# Substitutions in a nanobody against a Hyphomicrobiales toxin

The target was a toxin from Hyphomicrobiales.

Target sequence: MRNFFLSIDAETDIQDIYIFSEEKWGEQQAQTYVYDLYEAFNTIGDNPRMGRLRRELGDGIRSLPHGSHVVFFMEWQGETAIMRVLHKSRDYEELFETYNPAPSIKSSKYGK

Starting nanobody (VHH), numbered sequentially along the chain: QLQLVESGGGLVQPGGSLRLSCEASGSISGIKVMAWYRQAPGKQRELVAWIDRLDVKIYADSVKGRFTISRDNAKNTVYLQMNSLRPEDTAIYYCAANDNYNLRGADHWGKGTPVTVSS

Predicted starting complex, target first:
């Protein structure tokens, strides 16, 4: 049974993280980092109310730091959607000012 | 419907090598993960190697350094190169696929290919 899923935007974020990490630190470090991210997603899915509620970013958005990144997630129809995985240095208020997660979530769930 | 067909199993001596193949056909566009599991008699099925569409690879500790998972997208095929085989690697090897990036279990299973490592 699934306890989380990735939005299309989150998949792109993870792919970008993997490519950058592989170029900078090598394949083993990149694989380890992304493996640990997937385990963090499992933990979030098991405890969907963990992390920090980010009302300033939008209804129901939560965040949890992980390494150099922050995982953004929300509940979607009884499941946990991983919305974005963004670097700690990003300006989240600016980024989320115009961000609507629904298309990315719907494409992931229904556009398989 | 998605179908997974394993091949390449057989009898091999300790220290030998085998290459397993798993060809995916049918509804393959939604697959996020391909993996190899194995089940020895009297034991639970366990993950051996796992690869996602982002090319992240995960191995069981017992096979690290000896087994390599790889993918040929043109052939919709995933391989497991098994080197330095040991009697403890004797099992039925199953190809598996997931429609998400979850590390737990699988949505689709092949029928399995037997591998025996024995003198």
């Amino acid at each position: 049974m699934r306890n989380f899923f990735l939005s299309i935007d989150a998949e792109t974020d993870i792919q970008d993280i993997y490519i950058f990490s592989e170029e900078k630190w090598g394949e083993q470090q990149a694989q380890t980092y992304v493996y640990d991210l997937y385990e963090a997603f499992n933990t979030i899915g098991d405890n969907p109310r963990m992390g920090r509620l980010r009302r300033e970013l939008g209804d129901g958005i939560r965040s949890l730091p992980h390494g150099s990144h922050v995982v953004f997630f929300m509940e979607w129809q009884g499941e946990t959607a991983i919305m974005r995985v963004l670097h700690k240095s990003r300006d989240y208020e600016e980024l989320f000012e115009t961000y609507n997660p629904a298309p990315s979530i719907k494409s992931s769930k229904y556009g398989k | 419907q998605l179908q997974l067909v394993e091949s390449g199993g057989g009898l091999v001596q300790p220290g030998g090598s085998l290459r397993l193949s798993c060809e995916a056909s049918g509804s393959i566009s939604g697959i996020k993960v391909m993996a190899w599991y194995r089940q020895a008699p009297g034991k639970q099925r366990e993950l051996v190697a796992w690869i996602d569409r982002l090319d992240v690879k995960i191995y069981a500790d017992s096979v690290k350094g000896r087994f390599t998972i790889s993918r040929d997208n043109a052939k919709n095929t995933v391989y497991l190169q098994m080197n330095s085989l040991r009697p403890e690697d004797t099992a039925i090897y199953y190809c598996a696929a997931n429609d998400n990036y979850n590390l737990r279990g699988a949505d689709h299973w092949g029928k399995g290919t037997p591998v025996t490592v024995s003198s």

Every structure and binding outcome here is a prediction from a modeled interface, not a measurement.

## CDR1

Round 1 made the substitution G30Y in the binder's CDR1, where the glycine had no consistent contact with the target. Predicted binding was essentially unchanged, and the starting design remained the baseline. The tyrosine found no lasting partner either, so its added bulk probably lay outside the interface.

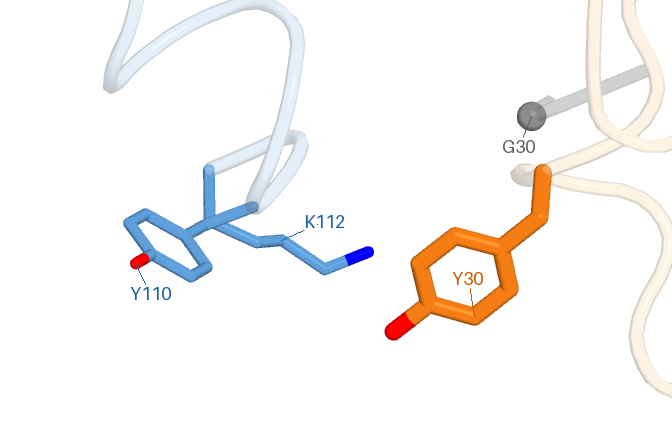
G30Y is shown near target Y110 and K112, with the old side chain in gray, the new one in orange and target residues in blue. In every panel, a dashed line is a polar contact in that particular model; the description keeps to bonds found in a majority of the models.

## CDR2 and CDR3 around target Y38 and Q31

Round 2 tried W50Y+Y101N. In CDR2, W50 had packed against target Y38, while Y101 in CDR3 had rested on target L6, E11 and Y38 and hydrogen-bonded to E11. The variant was a far poorer predicted binder and was dropped. It could not be placed reliably on the target, leaving its contacts unknown. Shrinking both aromatic side chains may have removed important packing, although their effects could not be separated.

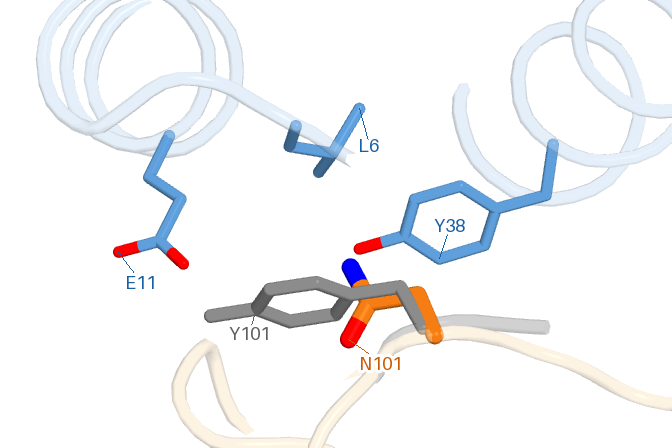
Y101N is shown with target L6, E11 and Y38, with the variant laid onto the earlier design's pose.

Round 3 tried K57I+L103I. Binder K57 had only grazed target E27 and Q31, and L103 had packed against target Y35, Y38 and E39. The pair was predicted to strengthen binding and became the baseline. I57 lightly brushed target Y18 and Q31, and I103 kept the leucine's partners.

Elsewhere, hydrogen bonds formed from binder K32 to the target S108 backbone and from the binder L54 backbone to target Q15, which binder V56 now also touched. Binder D52, L54 and N102 lost contacts with target Y38, I14 and N3, respectively. The beta-branched isoleucine at 103 may have fitted the target helix better, but this round alone could not assign the gain.

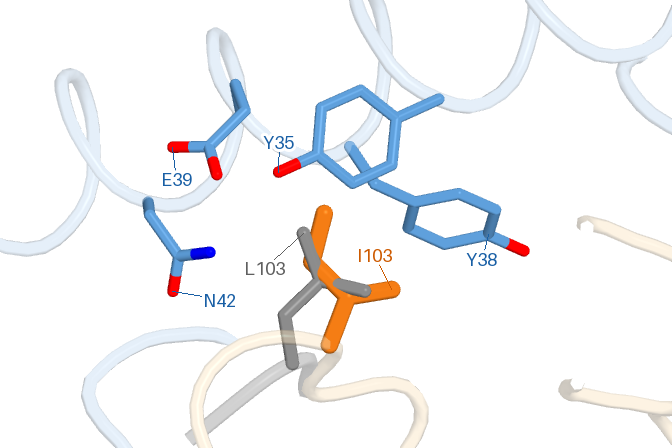
L103I is shown with target Y35, Y38, E39 and N42.

In round 4, W50E replaced the binder tryptophan that lay against target Y38. This was predicted to weaken binding greatly, so W50 stayed. No reliable bound arrangement emerged. Glutamate offers a charge in place of a broad ring, which suggested that this site depended on a large, mostly nonpolar surface beside the target tyrosine.

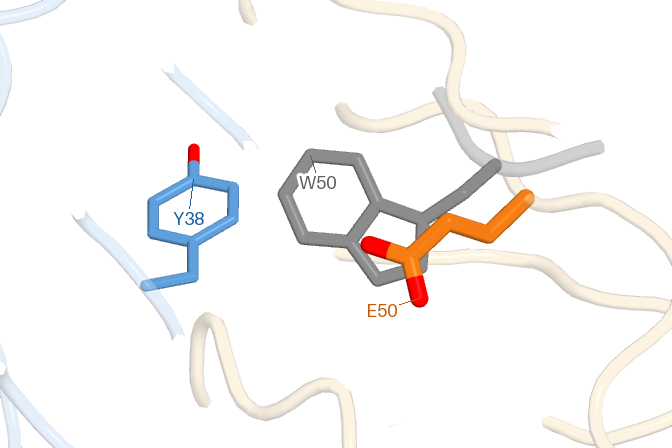
W50E is shown with target Y38.

Round 5 combined D52F+Y59N in CDR2, where D52 had been in marginal contact with target Y38 and Y59 had leaned on target Q31. The result was a poorer predicted binder, and the baseline stood. F52 packed against target Y38, and N59 hydrogen-bonded to target Q31 through its backbone and side chain. However, binder W50 lost its packing on target Y38, and binder K32 lost its salt bridge to target E11. The phenylalanine may have displaced the tryptophan, though neither substitution was tested alone.

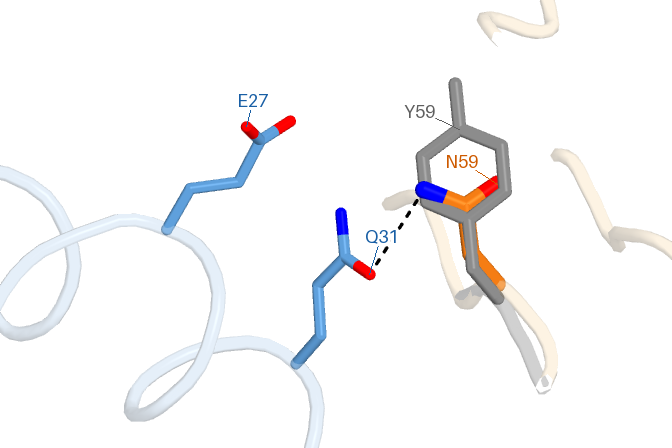
Y59N is shown with target E27 and Q31.

Round 6 made Y59T, again replacing the binder ring that leaned on target Q31. This gave a better predicted binder, and the baseline now carried K57I+Y59T+L103I. T59 formed backbone and side-chain hydrogen bonds to target Q31. A small polar residue probably suited the glutamine's amide better than a bulky ring did. Asparagine had bonded similarly in round 5, which pointed toward D52F as the likelier liability there.

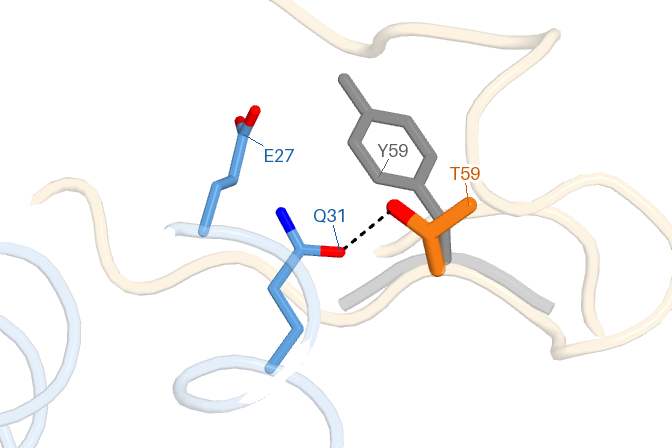
Y59T is shown with target E27 and Q31.

## The CDR2 tip at target Q15 and Y18

Round 7 tested V56I, at a binder valine nestled among target Q15, Y18 and V34. It was predicted to weaken binding sharply and was not kept. Of those partners, I56 retained only Y18, and the binder L54 backbone lost its hydrogen bond to target Q15. New hydrogen bonds from binder N102 to target N42 and from binder R104 to target T43 did not compensate. The site seemed too tight for even an extra methylene group.

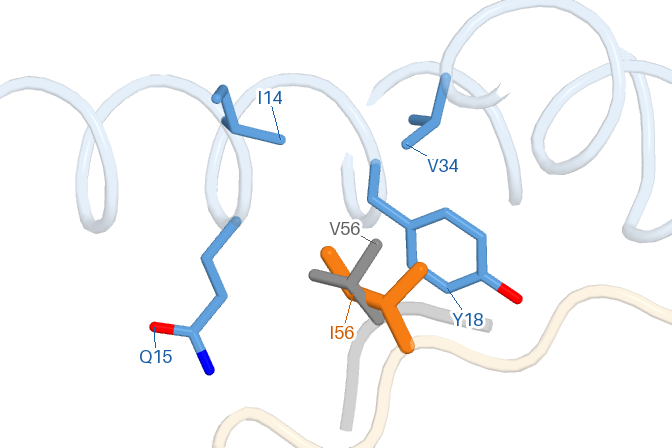
V56I is shown with target I14, Q15, Y18 and V34.

In round 8, D55I replaced a binder aspartate that had just reached target Y18. The variant was a much poorer predicted binder, and D55 was retained. I55 packed against target Y18 and I19, while binder D52 and K64 gained hydrogen bonds to target Q15 and the target Q28 backbone, respectively. Meanwhile, binder L54 lost its packing on target E11 and its backbone bond to target Q15, and binder V56 left target V34. The new hydrophobic contact apparently came at the cost of the loop's overall fit.

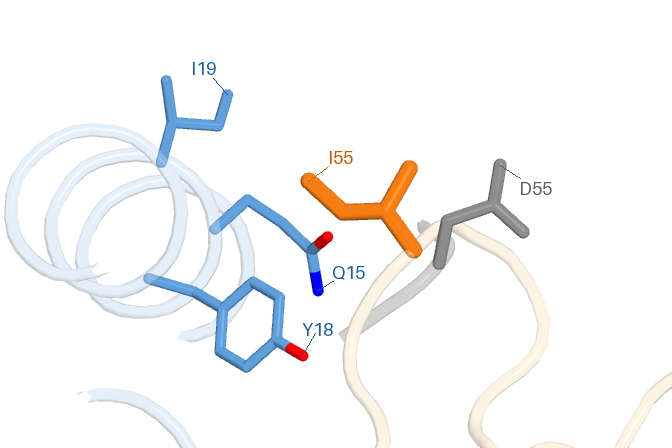
D55I is shown with target Q15, Y18 and I19.

## CDR1 and CDR2 from target Q31 to E11

Round 9 paired G30A+I57V. In the baseline, G30 had skimmed target K112 and I57 had packed against target Q31. Predicted binding stayed about level, and neither substitution was adopted. A30 had no persistent contact, while V57 still met target Q31, suggesting that small size changes mattered little at these positions.

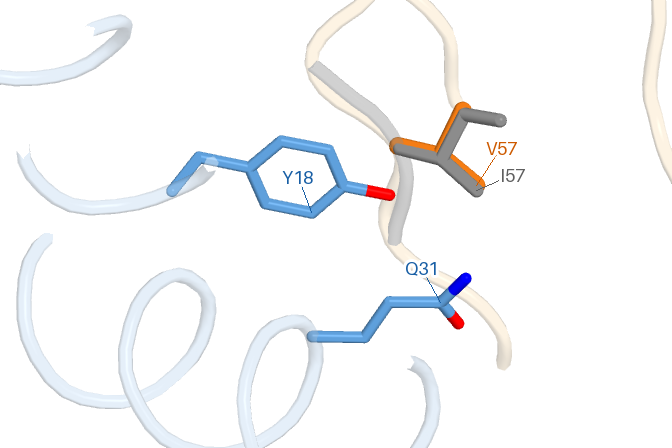
I57V is shown with target Y18 and Q31.

Round 10 used I57K to restore the binder's original lysine in place of the isoleucine lying against target Q31. The variant was a comparable predicted binder, so the baseline kept I57. K57 also packed against target Q31, presumably through its aliphatic stem, and binder N100 lost contact with target R2. This tolerance suggested that L103I had supplied the gain in round 3, although the reversal was made with T59 already present.

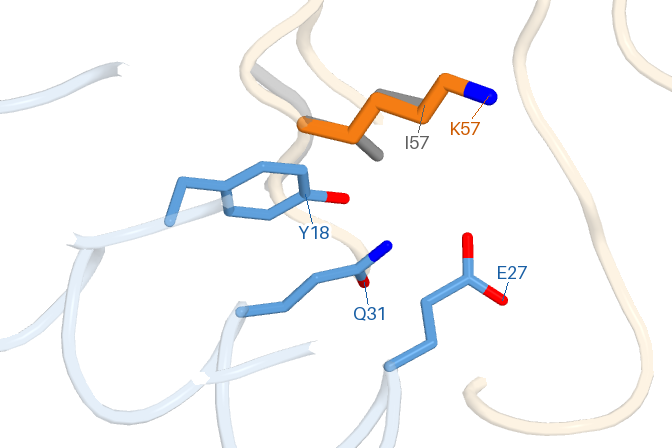
I57K is shown with target Y18, E27 and Q31.

Round 11 made R53K, at the binder arginine that formed a salt bridge with target E11. There was no appreciable change in predicted binding, and R53 stayed. The lysine made the same bridge, so positive charge seemed to matter more than the particular group carrying it.

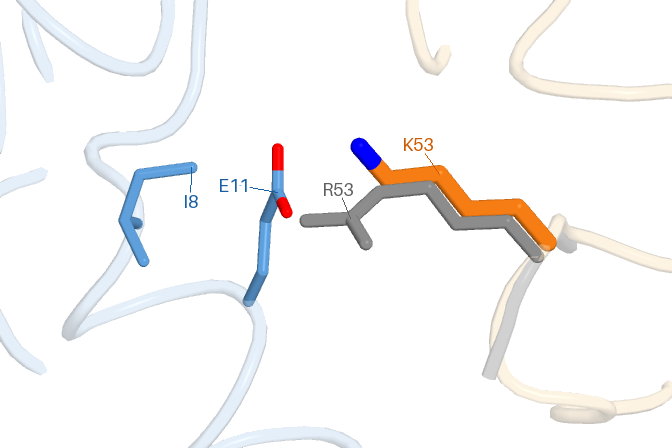
R53K is shown with target I8 and E11.

Round 12 tried D52T+I57K, where binder D52 had grazed target Y38 and I57 had rested on target Q31. Predicted binding was about the same, leaving the baseline in place. T52 stayed at the fringe of target Y38, and K57 made only glancing contact with target Y18, Q31 and V34. Binder V56 gained packing on target I14, as did binder Y101 on target F4. These gains may have offset the loss of binder K32's salt bridge to target E11 and binder N100's contact with target R2.

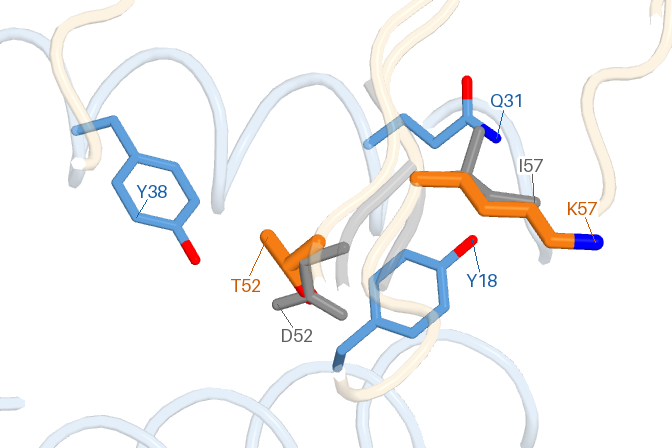
D52T+I57K is shown with target Y18, Q31 and Y38.

In round 13, R53N+I57A replaced the binder residues that bridged to target E11 and packed against target Q31. Together they were predicted to weaken binding substantially and were discarded. N53 had no stable partner, and A57 hydrogen-bonded to target Q31 through its backbone. Binder L54 lost its hold on target Q15, and binder K32 its bond to the target S108 backbone, although contacts were gained with target F4, I14 and Y38. Since position 57 had tolerated other residues, losing the charge at 53 was the likelier cause, but it was not isolated.

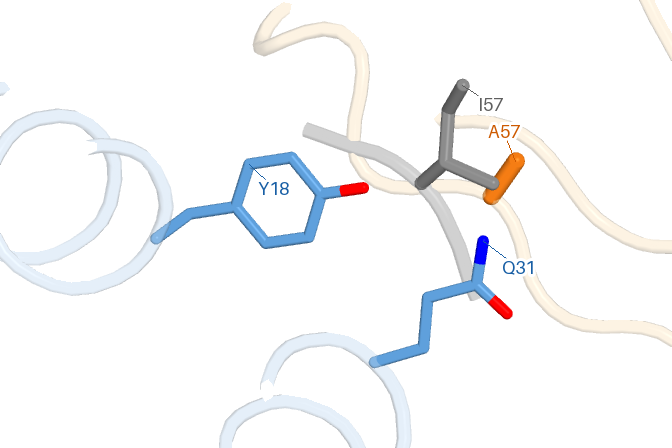
I57A is shown with target Y18 and Q31.

Round 14 combined R53N+D55I, changing the binder arginine paired with target E11 and the aspartate at the edge of target Y18. A far poorer predicted binder resulted, and the baseline held. N53 again lacked a partner, while I55 lay against target Q15, Y18 and I19. Binder L54 lost the same contacts as in round 8, and binder K32 lost its bond to the target S108 backbone. Binder N102 gained hydrogen bonds to target N3 and N42. D55I had been very costly alone, so this round said little about R53N.

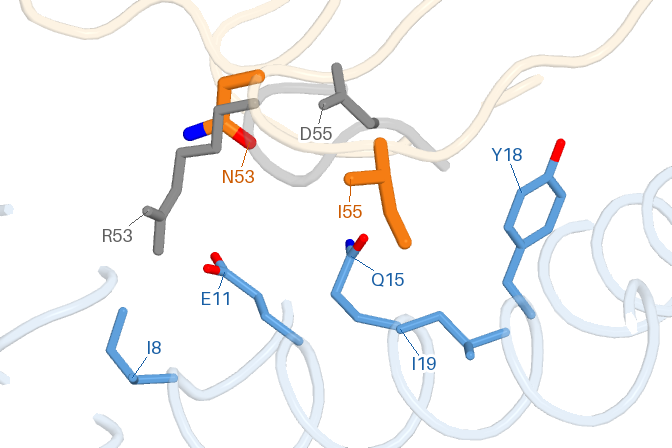
R53N+D55I is shown with target I8, E11, Q15, Y18 and I19.

## CDR3 and CDR2 across the target's N-terminus and helices

Round 15 tested D52M+Y101F. Binder D52 had brushed target Y38, and Y101 had packed against target L6, E11 and Y38 while hydrogen-bonding to E11. The pair was predicted to weaken binding greatly and was set aside. M52 pressed against target E11. F101 kept the ring's packing and added target F4, but the hydrogen bond was gone, as was binder K32's salt bridge to target E11. Surrounding that carboxylate with nonpolar groups in place of polar partners was probably unfavorable, though either substitution could have dominated.

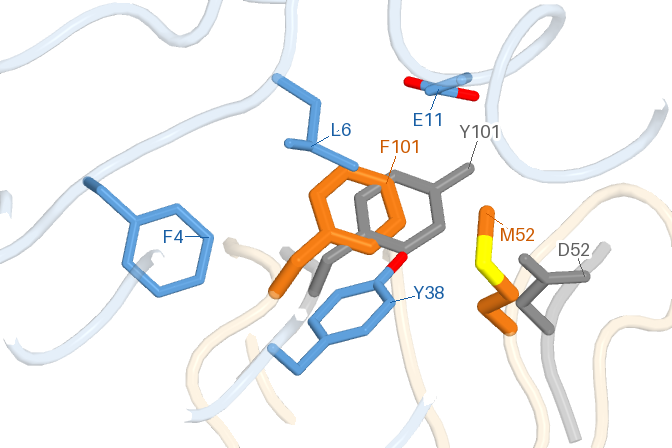
D52M+Y101F is shown with target F4, L6, E11 and Y38.

Round 16 made I57L+N102D, where binder I57 had packed against target Q31 and N102 had scarcely reached target M1. This was neither a clearly better nor a clearly poorer predicted binder, and it was not carried forward. L57 rested on target Y18 and Q31, and D102 only skimmed target M1 and R2. Binder K32 lost its salt bridge to target E11, suggesting, as in round 12, that this bridge could be spared while binder R53 and Y101 still engaged the glutamate.

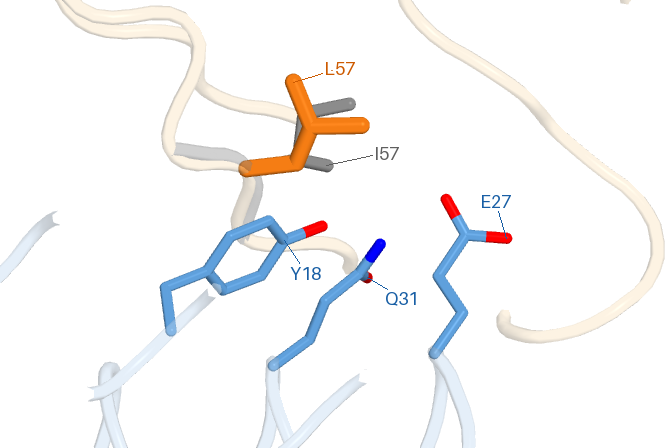
I57L is shown with target Y18, E27 and Q31.

Round 17 tried V56Y+Y101R. Binder V56 had sat among target Q15, Y18 and V34, and Y101 had covered target L6, E11 and Y38, with a hydrogen bond to E11. The variant was a much poorer predicted binder and was rejected. Its placement was too uncertain for contacts to be read. Crowding at 56 and loss of the ring at 101 were both plausible causes.

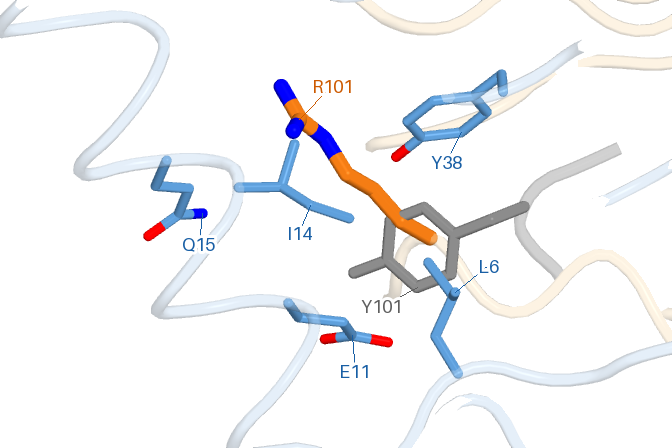
Y101R is shown with target L6, E11, I14, Q15 and Y38.

In round 18, I58L changed the binder isoleucine that packed against target V34 and Y35. The substitution was predicted to weaken binding, so I58 stayed. L58 reached the same partners, but neighboring binder V56 lost contact with target V34. Moving the side chain's branch point probably disturbed how these binder residues shared the hydrophobic patch.

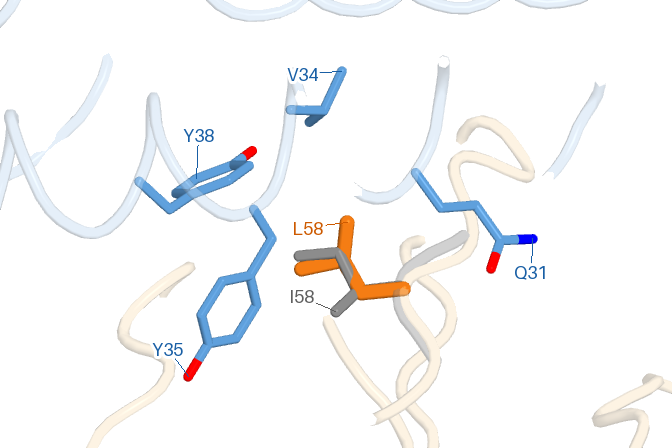
I58L is shown with target Q31, V34, Y35 and Y38.

Round 19 paired W50M+V56Q, replacing the binder tryptophan on target Y38 and the valine against target Q15, Y18 and V34. Binding was predicted to weaken sharply, and the baseline was unchanged. M50 hardly reached target Y38, while Q56 kept target Y18 and V34 but not Q15. The binder L54 backbone also let go of target Q15, and binder K32 lost its links to target E11 and the S108 backbone. Hydrogen bonds from binder D52 to target Y38 and from binder N102 to target N42 did not make up the difference. The flexible replacements probably fitted less well than the flat ring and compact valine, though their shares were unresolved.

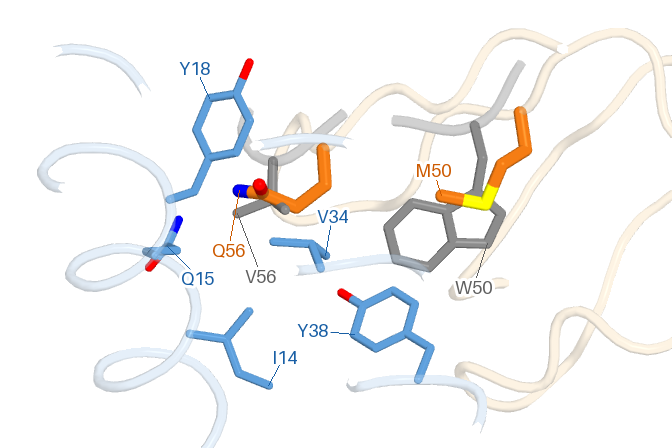
W50M+V56Q is shown with target I14, Q15, Y18, V34 and Y38.

## The whole interface

The best design was the baseline established in round 6, carrying K57I+Y59T+L103I. It was a far better predicted binder than the starting nanobody, and its interface was modeled with confidence.

Final sequence: QLQLVESGGGLVQPGGSLRLSCEASGSISGIKVMAWYRQAPGKQRELVAWIDRLDVIITADSVKGRFTISRDNAKNTVYLQMNSLRPEDTAIYYCAANDNYNIRGADHWGKGTPVTVSS

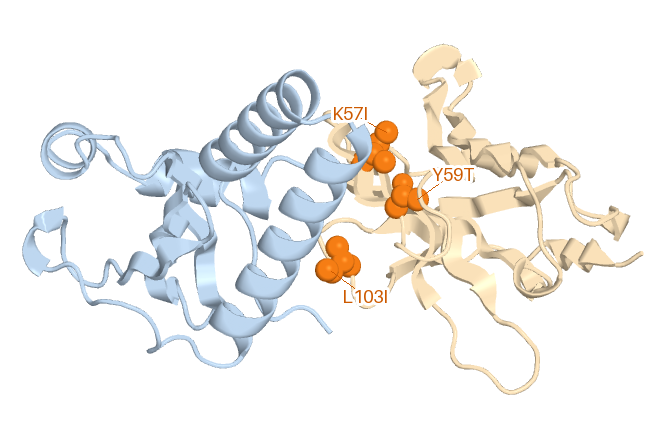
The final complex is shown with the target in pale blue, the binder in pale orange and the side chains that differ from the start as orange spheres.

Against this target, the predictions favored large aromatic residues around target Y38: tryptophan at binder position 50 and tyrosine at 101, whose hydroxyl could also bond to target E11. They favored a positive charge at binder 53 to pair with that glutamate, and arginine or lysine served about equally. Along the target helices, they favored beta-branched binder side chains of closely matched size: V56 against target Q15, Y18 and V34, I58 against target V34 and Y35, and probably I103 against target Y35, Y38 and E39. A small polar threonine at binder 59 suited target Q31.

In the final model, binder R104 also formed salt bridges with target E39 and D46, binder K32 engaged target E11 and S108, and framework K64 met target Q28 and T32, but these positions were never varied. Binder positions 30 and 57 appeared fairly permissive.

The predictions disfavored enlarging binder V56, changing the branching at 58 and placing isoleucine at 55. Variants that replaced W50 or Y101, removed the charge at 53, or put a bulky nonpolar residue at 52 also fared worse, although most of that evidence came from paired substitutions. Every variant that lost the hydrogen bond between the binder L54 backbone and target Q15 was a far poorer predicted binder, so the predictions favored preserving the fit of CDR2 over adding contacts at its expense.